Nanobody variants against Cas2

The target is the bacterial CRISPR-associated endoribonuclease Cas2.

Target sequence: MSMTVVVTRNVSARVRGFLASAMLEVAPGVYTAPRISPAVRERVWAVLSDWFPNEDEASIVMVYQQRDLAGGQAVLTLGSPPIDFVEVDGLVLARRNPSCTER

Starting nanobody, numbered sequentially along the chain: QVQLQESGGGLVQPGGSLRLSCAASGFPSEPLAMYWVRQAPEKGLEWVSTIVSRTGKTYYKDSVKGRFTVSRDNAKNTLYLQMNSLKPEDAAQYYCAAQYFDDDELNIYRGQGTQVTVSS

Computed backbone of the complex, before any changes:
């Protein structure tokens, strides 16, 4: 189990209520779950993804630990461009990659 | 076995009130949240309201805010929806639903529903 963080912008009350039921809201639009399983995390993301087309001008970002990725974390996005992590000279840097949005 | 049983639906005039109840049983632990959804004929399911079990905080669809109140009686393990100032567009089959973790799975359970009809 590992820390998961979800950050939202302009999401509906439905989405906020759902996230508040499964995670702790530590700031407006910011939800954390320190011990969420991969299975529950994937289900949470599936629900958000299913509901997201009904949201207006919203964005959602989920970040969790993933050791086999650059920077040791995965970043999932809805309503914003994907973010890649790259390693340069032992430093992990973030790169916004608009070509991934066409998928 | 998880069971959700809705009641309290019926026929009401525009501007009238109804109180829906949902008796919950068979849960191995307290649900994370309980909520109401509704479905009008030839329409999809529409979320109405949520109550979060740990905090008691409530959330509403914009079109029902100020008219509907969701609440829960922990001693009776019963969810309520107080519907005031009912409009024809509120007519639907109303379902209560609950979600909780079961062996690290997020589960969502829904009852059979109760019909609300608003005469024009």
């Amino acid at each position: 189990m590992s820390m998961t963080v979800v950050v939202t912008r302009n999401v509906s009350a439905r989405v906020r209520g759902f996230l508040a039921s499964a995670m702790l809201e530590v700031a407006p639009g910011v939800y954390t779950a320190p011990r969420i399983s991969p299975a529950v995390r994937e289900r949470v993301w599936a629900v958000l993804s299913d509901w997201f087309p009904n949201e207006d001008e919203a964005s959602i970002v989920m970040v969790y630990q993933q050791r086999d990725l650059a920077g040791g974390q995965a970043v999932l996005t809805l309503g914003s461009p994907p973010i890649d992590f790259v390693e340069v000279d032992g430093l992990v840097l973030a790169r916004r990659n608009p070509s991934c949005t066409e998928r | 076995q998880v069971q959700l049983q809705e009641s309290g639906g019926g026929l009401v005039q525009p501007g009238g009130s109804l109180r829906l109840s949902c008796a919950a049983s068979g849960f191995p632990s307290e649900p994370l949240a309980m909520y109401w959804v509704r479905q009008a004929p030839e329409k999809g399911l529409e979320w109405v309201s949520t109550i979060v079990s740990r905090t008691g905080k409530t959330y509403y669809k914009d079109s029902v805010k100020g008219r509907f109140t969701v609440s829960r009686d922990n001693a009776k393990n019963t969810l309520y929806l107080q519907m005031n100032s009912l409009k024809p567009e509120d007519a639907a089959q109303y379902y209560c639903a609950a979600q909780y973790f079961d062996d690290d799975e997020l589960n969502i359970y829904r009852g059979q529903g109760t019909q609300v009809t608003v005469s024009s």

All structures and outcomes here are computed predictions, not measurements.

1. If we introduce L32A, D104L and L106V, we see tighter predicted binding than with the starting design. In the binder's CDR1, Ala32 only grazes target Ser21, where leucine rested. In CDR3, position 104 trades target Ser37 for a faint contact with Ala39, and the shorter Val106 keeps target Arg43 but loses Phe18. Binder Phe101 gains target Ala22. The replaced residues mostly lose contact, so their packing does not explain the improvement. This variant becomes the reference.

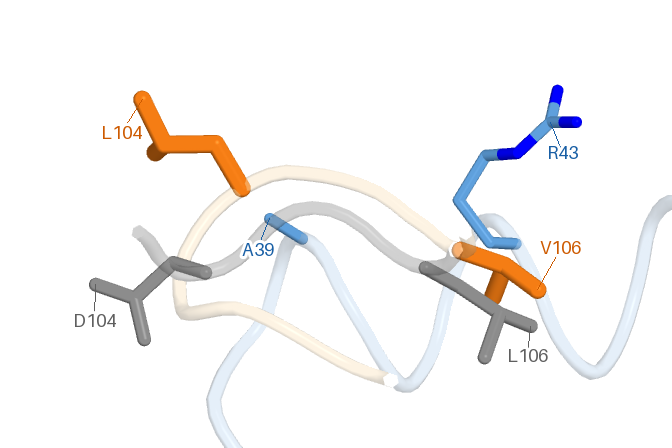
D104L and L106V near target Ala39 and Arg43, with the old binder laid onto the new pose, old side chains gray, new ones orange and target residues blue. Here and below, any dashes link polar atoms that lie close in one sampled model; the text goes by what most predictions agree on, which may be fewer bonds.

2. A32L, Y100S and L104D: a worse predicted binder than the reference. Binder Leu32 and Asp104 recover their starting contacts with target Ser21 and Ser37, while position 100 has no stable target contact with either side chain. Restoring contacts is evidently not enough. Tyr100 might support the shape of CDR3, but its effect cannot be separated from the others. The reference stays.

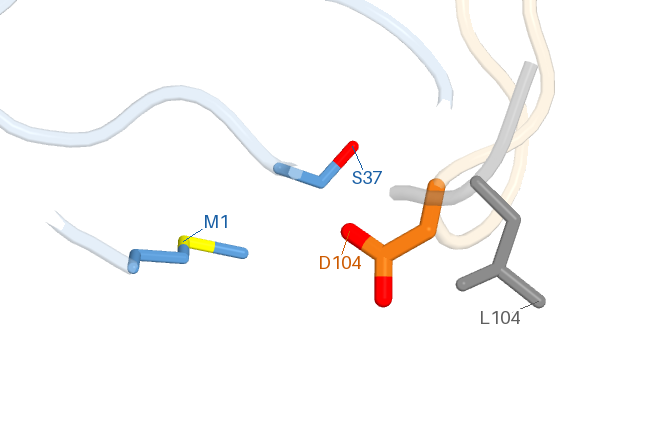
L104D near target Met1 and Ser37, with the old binder laid onto the new pose.

3. As a result of F101I, L104D and V106L, predicted affinity increases. Binder Ile101 keeps target Ala22 but gives up Val40 and Val44, and Asp104 lies lightly against target Ser37, Ala39 and Val40. Leu106 reaches target Phe18 again as well as Arg43, plausibly covering nonpolar surface that valine leaves open. Elsewhere, binder Asp103 gains target Met1, and binder Tyr59 loses target Ala20. All three replacements enter the reference.

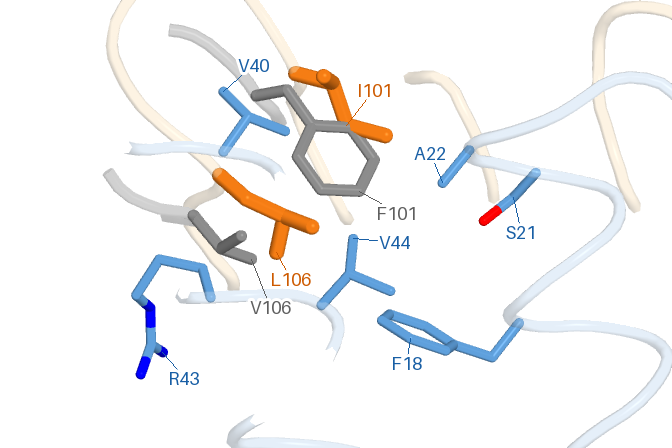
F101I and V106L with target Phe18, Ser21, Ala22, Val40, Arg43 and Val44.

4. If we introduce A32P, V52T and D102Y, we see far looser predicted binding. The variant cannot be placed reliably on the target, so its contacts are unknown. In the reference, binder Val52 in CDR2 sits against target Ala20 and Ser21, while Ala32 and Asp102 skim target Ser21 and Val40, respectively. Threonine adds polarity, proline restricts the backbone and tyrosine exchanges charge for bulk, any of which could contribute. None is kept.

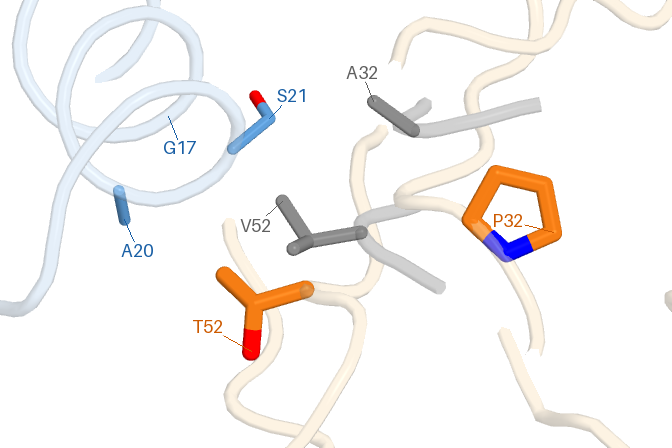
V52T and A32P with target Gly17, Ala20 and Ser21.

5. D102W and L106V: a far worse binder in the prediction. Despite its size, binder Trp102 finds no lasting contact to replace aspartate's light touch on target Val40. Val106 keeps target Arg43 but exchanges Phe18 for Val40. Binder Asp104 gains a hydrogen bond to target Ser37, and Asp103 leaves target Met1. Because Val106 belongs to the improved variant of step 1, suspicion falls more on Trp102, although the surrounding residues differ. The reference stands.

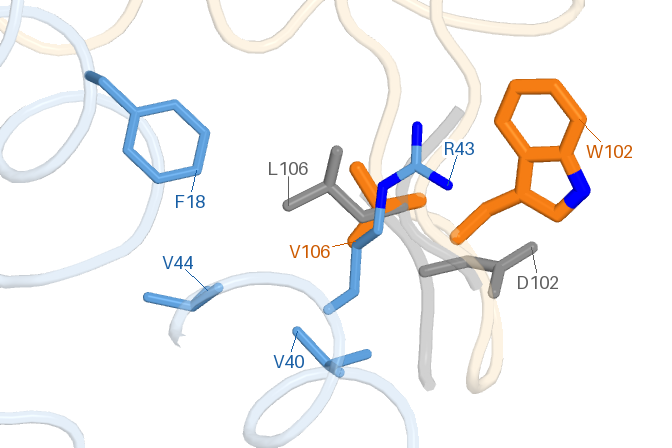
L106V and D102W with target Phe18, Val40, Arg43 and Val44.

6. As a result of A32L and D102E, computed affinity decreases. Binder Leu32 meets target Ser21 more fully than alanine does, while Glu102 keeps the negative charge but loses target Val40. Its neighbours also let go: Ile101 loses target Ala22, and Asp103 loses both target Met1 and its backbone hydrogen bond to target Ser37. One or both longer side chains may displace CDR3. Neither is carried forward.

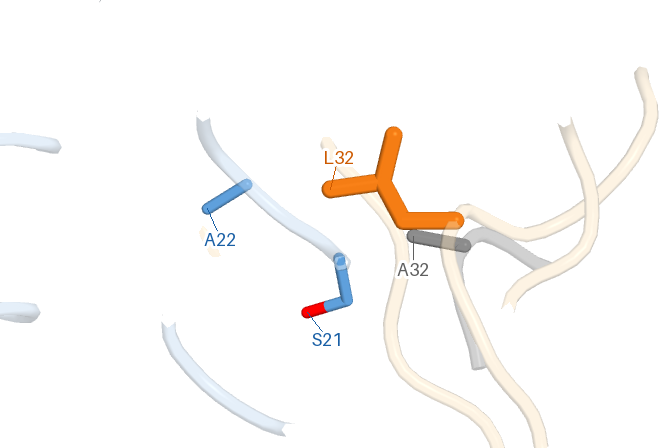
A32L with target Ser21 and Ala22.

7. If we introduce Y35P, V52I and I101T, modelled binding is much looser. Binder position 35 has no stable target contact before or after, though proline could disturb the fold beneath the loops. Ile52 retains target Ala20 and Ser21, whereas polar Thr101 leaves target Ala22 and only brushes Ser21 and Val40. Binder Gln99 loses target Phe18. New contacts from binder Ala33 to Ser21 and Tyr59 to Ala20 do not compensate, nor does a salt bridge from binder Lys57 to target Glu25. We keep the reference.

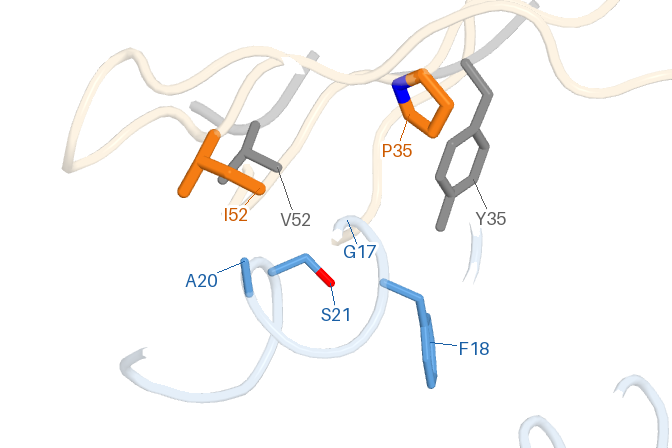
V52I and Y35P with target Gly17, Phe18, Ala20 and Ser21.

8. R54E, Y59F and E105D: a worse predicted binder. In the reference, binder Arg54 hydrogen-bonds to the backbone of target Ala20 and Met23 and lies against Leu24. Glu54 does none of this, consistent with a shorter side chain that cannot donate hydrogen bonds to backbone carbonyls. Phe59 keeps target Arg16 and Gly17 and adds Ala20, and position 105 still skims target Val40. Losing arginine is the likeliest cause, though it is not tested alone. The reference is unchanged.

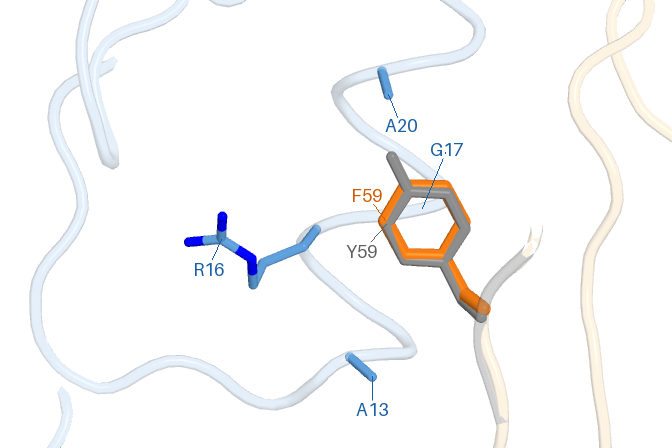
Y59F with target Ala13, Arg16, Gly17 and Ala20.

9. As a result of A32L, S53T and D102E, expected affinity falls. As in step 6, binder Leu32 presses against target Ser21, Glu102 loses target Val40 and Ile101 loses target Ala22. Position 53 makes no lasting target contact as serine or threonine, but its neighbour Arg54 loses its hydrogen bonds to the target backbone. Both CDR2 and CDR3 appear less well seated, despite a new hydrogen bond from binder Asp104 to target Ser37. The variant is set aside.

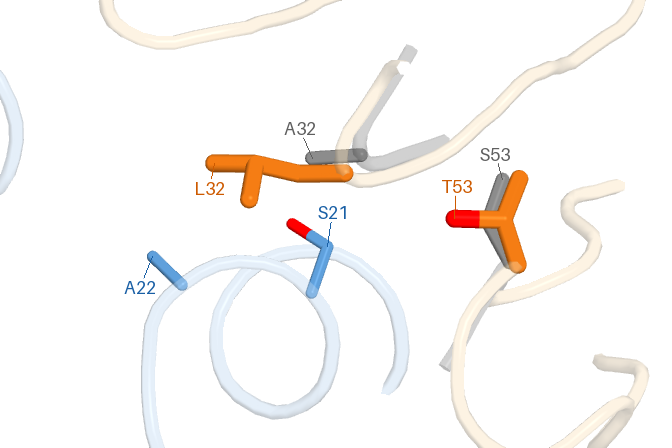
A32L and S53T with target Ser21 and Ala22.

10. If we introduce Y59S, D103F and D104E, we see far looser computed binding. No dependable model of the complex emerges, leaving only the old contacts to interpret. Binder Tyr59 covers Arg16 and Gly17 on a target helix, where glycine leaves room for a flat ring, and serine is probably too small to substitute. The other replacements alter the stretch of CDR3 beside target Met1 and Ser37, so the cause remains open. The reference stays.

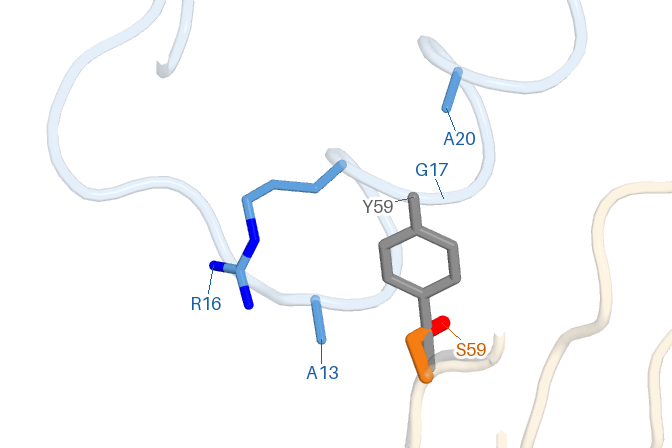
Y59S near target Ala13, Arg16, Gly17 and Ala20, with the variant laid onto the earlier design's pose.

11. A33Y, Y59N and I101F: a much worse predicted binder. Its placement is again too uncertain to assign contacts. Binder Asn59 lacks the ring that covered target Arg16 and Gly17, and Tyr33 adds bulk where alanine just reaches target Ser21. Phe101, replacing the isoleucine on target Ala22, is compatible with a defined interface in earlier designs, so the other replacements seem likelier causes. None is retained.

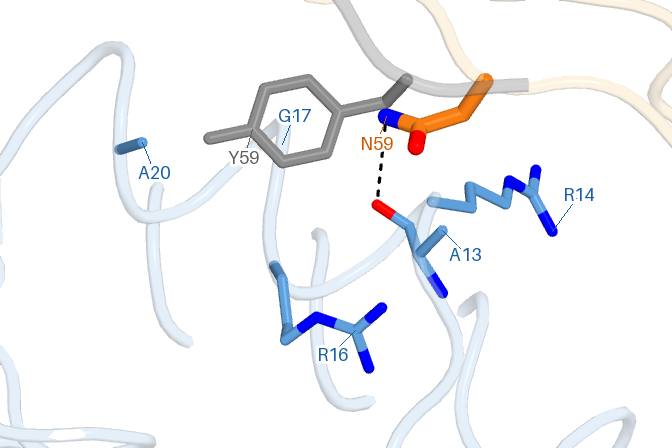
Y59N with target Ala13, Arg14, Arg16, Gly17 and Ala20.

12. With A32L, K57R and Q99Y, predicted affinity holds about level. Binder Leu32 reaches target Ser21 and Ala22, and Arg57 forms a salt bridge with target Glu25 that the reference lacks. Tyr99 keeps target Phe18 but gives up glutamine's hydrogen bond to Ser21. Binder Asp104 gains a hydrogen bond to target Ser37, while Arg54 loses its bond to target Ala20, Ile101 loses target Ala22 and Asp103 loses target Met1. Gains and losses may cancel, and the reference stands.

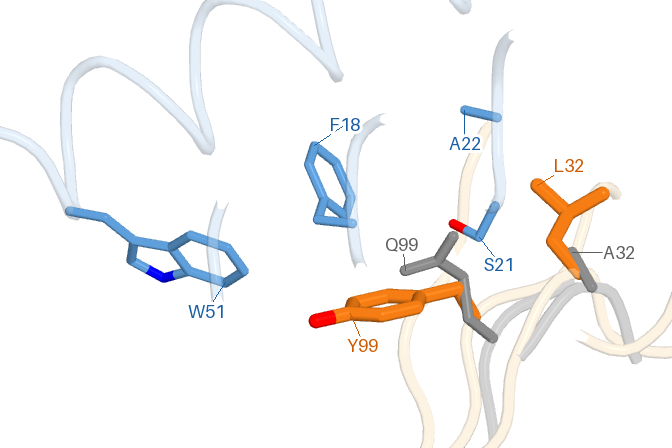
Q99Y and A32L with target Phe18, Ser21, Ala22 and Trp51.

13. If we introduce Q99Y and I108Q, we see tighter modelled binding. Binder Tyr99 again forgoes the hydrogen bond to target Ser21, but now lies against both Phe18 and Trp51, bridging aromatic residues on two target helices. Gln108 lightly meets target Arg43, where isoleucine had no stable contact. The aromatic cluster is a plausible source of the gain, although neither replacement is isolated. Both enter the reference.

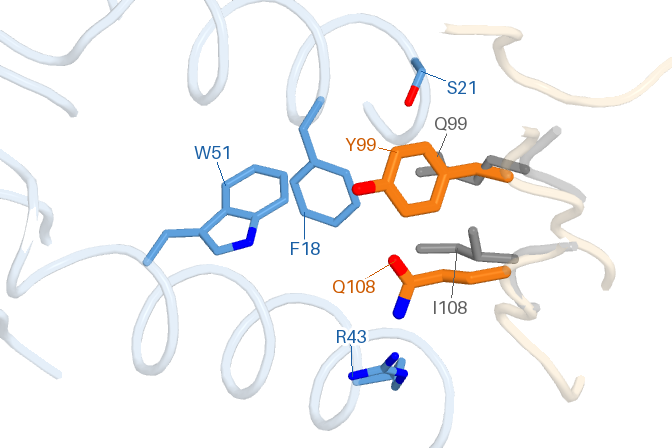
Q99Y and I108Q with target Phe18, Ser21, Arg43 and Trp51.

14. V52I, R54I and Y99L: a far worse predicted binder than the updated reference. Binder Ile52 preserves the contacts with target Ala20 and Ser21. Ile54 has no side-chain donor for the backbone of target Ala20 and Met23, and it also loses Leu24. Leu99 retains target Phe18 but falls short of Trp51. Two anchoring sites appear weakened together, and neither the binder's Lys57 salt bridge to Glu25 nor its Tyr59 contact with Ala20, both gained here, makes up the loss. Nothing is carried forward.

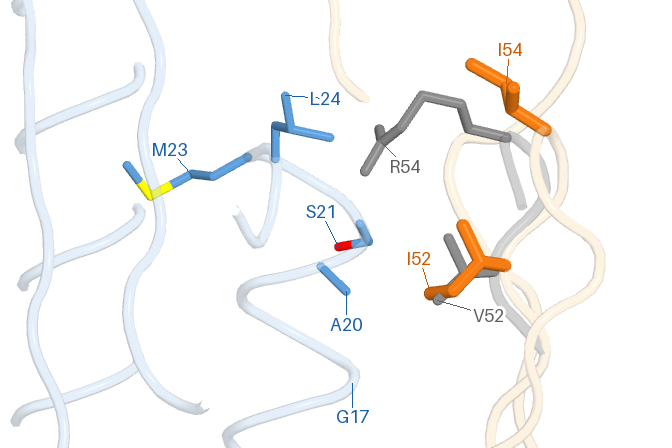
V52I and R54I with target Gly17, Ala20, Ser21, Met23 and Leu24.

15. As a result of A32P, D102Y and L106I, computed affinity drops sharply. Binder Pro32 rests on target Ser21, as Ala32 now does in the reference. Tyr102 loses the light contact with target Val40, and Ile106 keeps target Arg43 but trades Phe18 for Val47. Binder Arg54 loses target Leu24, Ile101 loses target Ala22, and Asp103 loses its backbone bond to target Ser37. Such scattered losses suggest shifted loops, even though binder Lys57 gains a salt bridge to target Glu25 and Tyr99 a hydrogen bond to target Ser21. The reference stays.

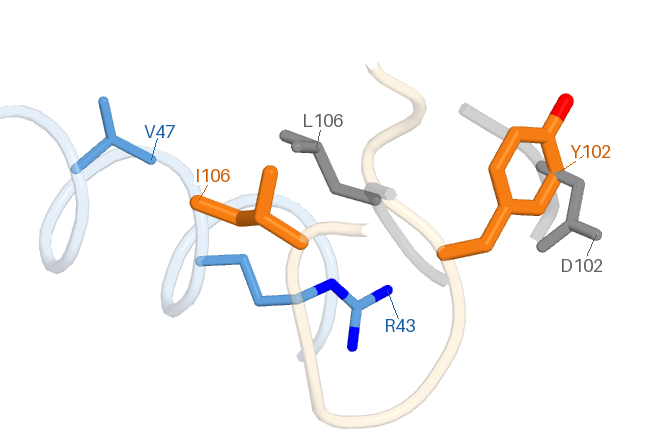
L106I and D102Y near target Arg43 and Val47, with the old binder laid onto the new pose.

16. If we introduce R54I, Y99L and Q108T, we see looser predicted binding. Binder Ile54 again loses arginine's contacts, Leu99 reaches target Phe18 without Trp51, and Thr108 drops the faint contact with target Arg43. The decline is smaller than in step 14, which shares R54I and Y99L. This hints that Ile52 carries a cost of its own, although a benefit from Thr108 would also fit. The variant is not kept.

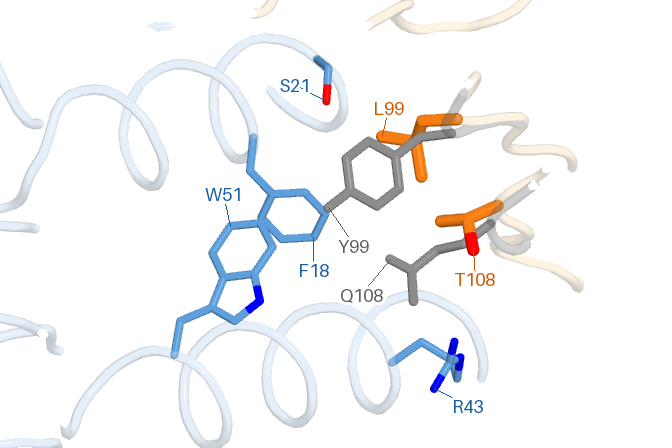
Y99L and Q108T with target Phe18, Ser21, Arg43 and Trp51.

17. D104G and L106F: a worse binder in the prediction. Binder Gly104 loses the light contacts with target Ser37, Ala39 and Val40, and neighbouring Asp103 loses its backbone hydrogen bond to Ser37, perhaps because glycine loosens the loop. Phe106 keeps target Arg43 but not Phe18, so the added ring yields no aromatic pairing. The reference is retained.

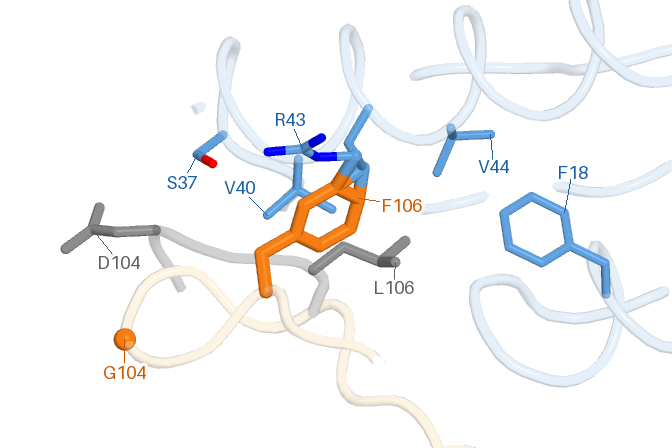
L106F and D104G with target Phe18, Ser37, Val40, Arg43 and Val44.

The best design overall is the reference from step 13, which differs from the start by L32A, Q99Y, F101I and I108Q. It is predicted to bind far better than the start, with a confidently modelled interface.

Final sequence: QVQLQESGGGLVQPGGSLRLSCAASGFPSEPAAMYWVRQAPEKGLEWVSTIVSRTGKTYYKDSVKGRFTVSRDNAKNTLYLQMNSLKPEDAAQYYCAAYYIDDDELNQYRGQGTQVTVSS

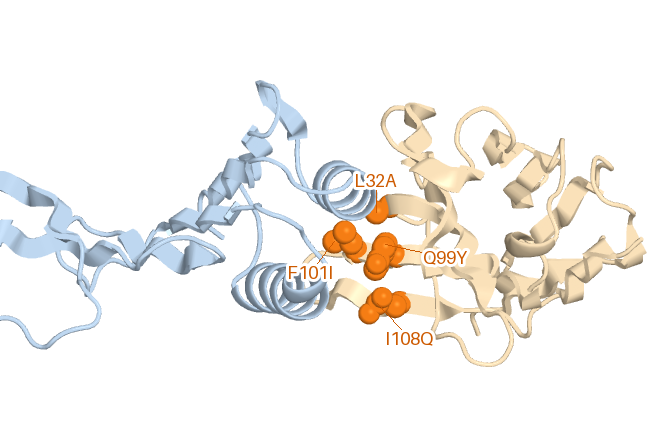
The whole final complex, with the target pale blue, the binder pale orange and side chains that differ from the start as orange spheres.

Against Cas2, the predictions favor a binder that covers the target helix running from Ala13 to Ala22 with aromatic and compact nonpolar side chains. Binder Trp47 lies on target Ala13 and Arg14, Tyr59 on Arg16 and Gly17, Val52 on Ala20 and Ser21, Ala32 on Ser21, and Ile101 on Ala22. Around target Phe18, they favor a tyrosine at binder position 99 that also reaches target Trp51, and a leucine at 106, the only residue tried there that spans target Phe18 and Arg43. Hydrogen bonds complete the interface, from binder Arg54 to the backbone of target Ala20 and Met23, and from the backbone of binder Asp103 to target Ser37.

The predictions disfavor variants that remove the binder's Arg54, put a small polar residue at 59, introduce proline at 32 or 35, or replace Val52 with threonine or isoleucine. Leucine at 32 appears in no improved variant. Every variant that enlarges Asp102 fares worse, although that residue makes little contact, and a salt bridge to target Glu25 never accompanies an improvement. Because replacements always come in groups, these preferences are inferences from combinations.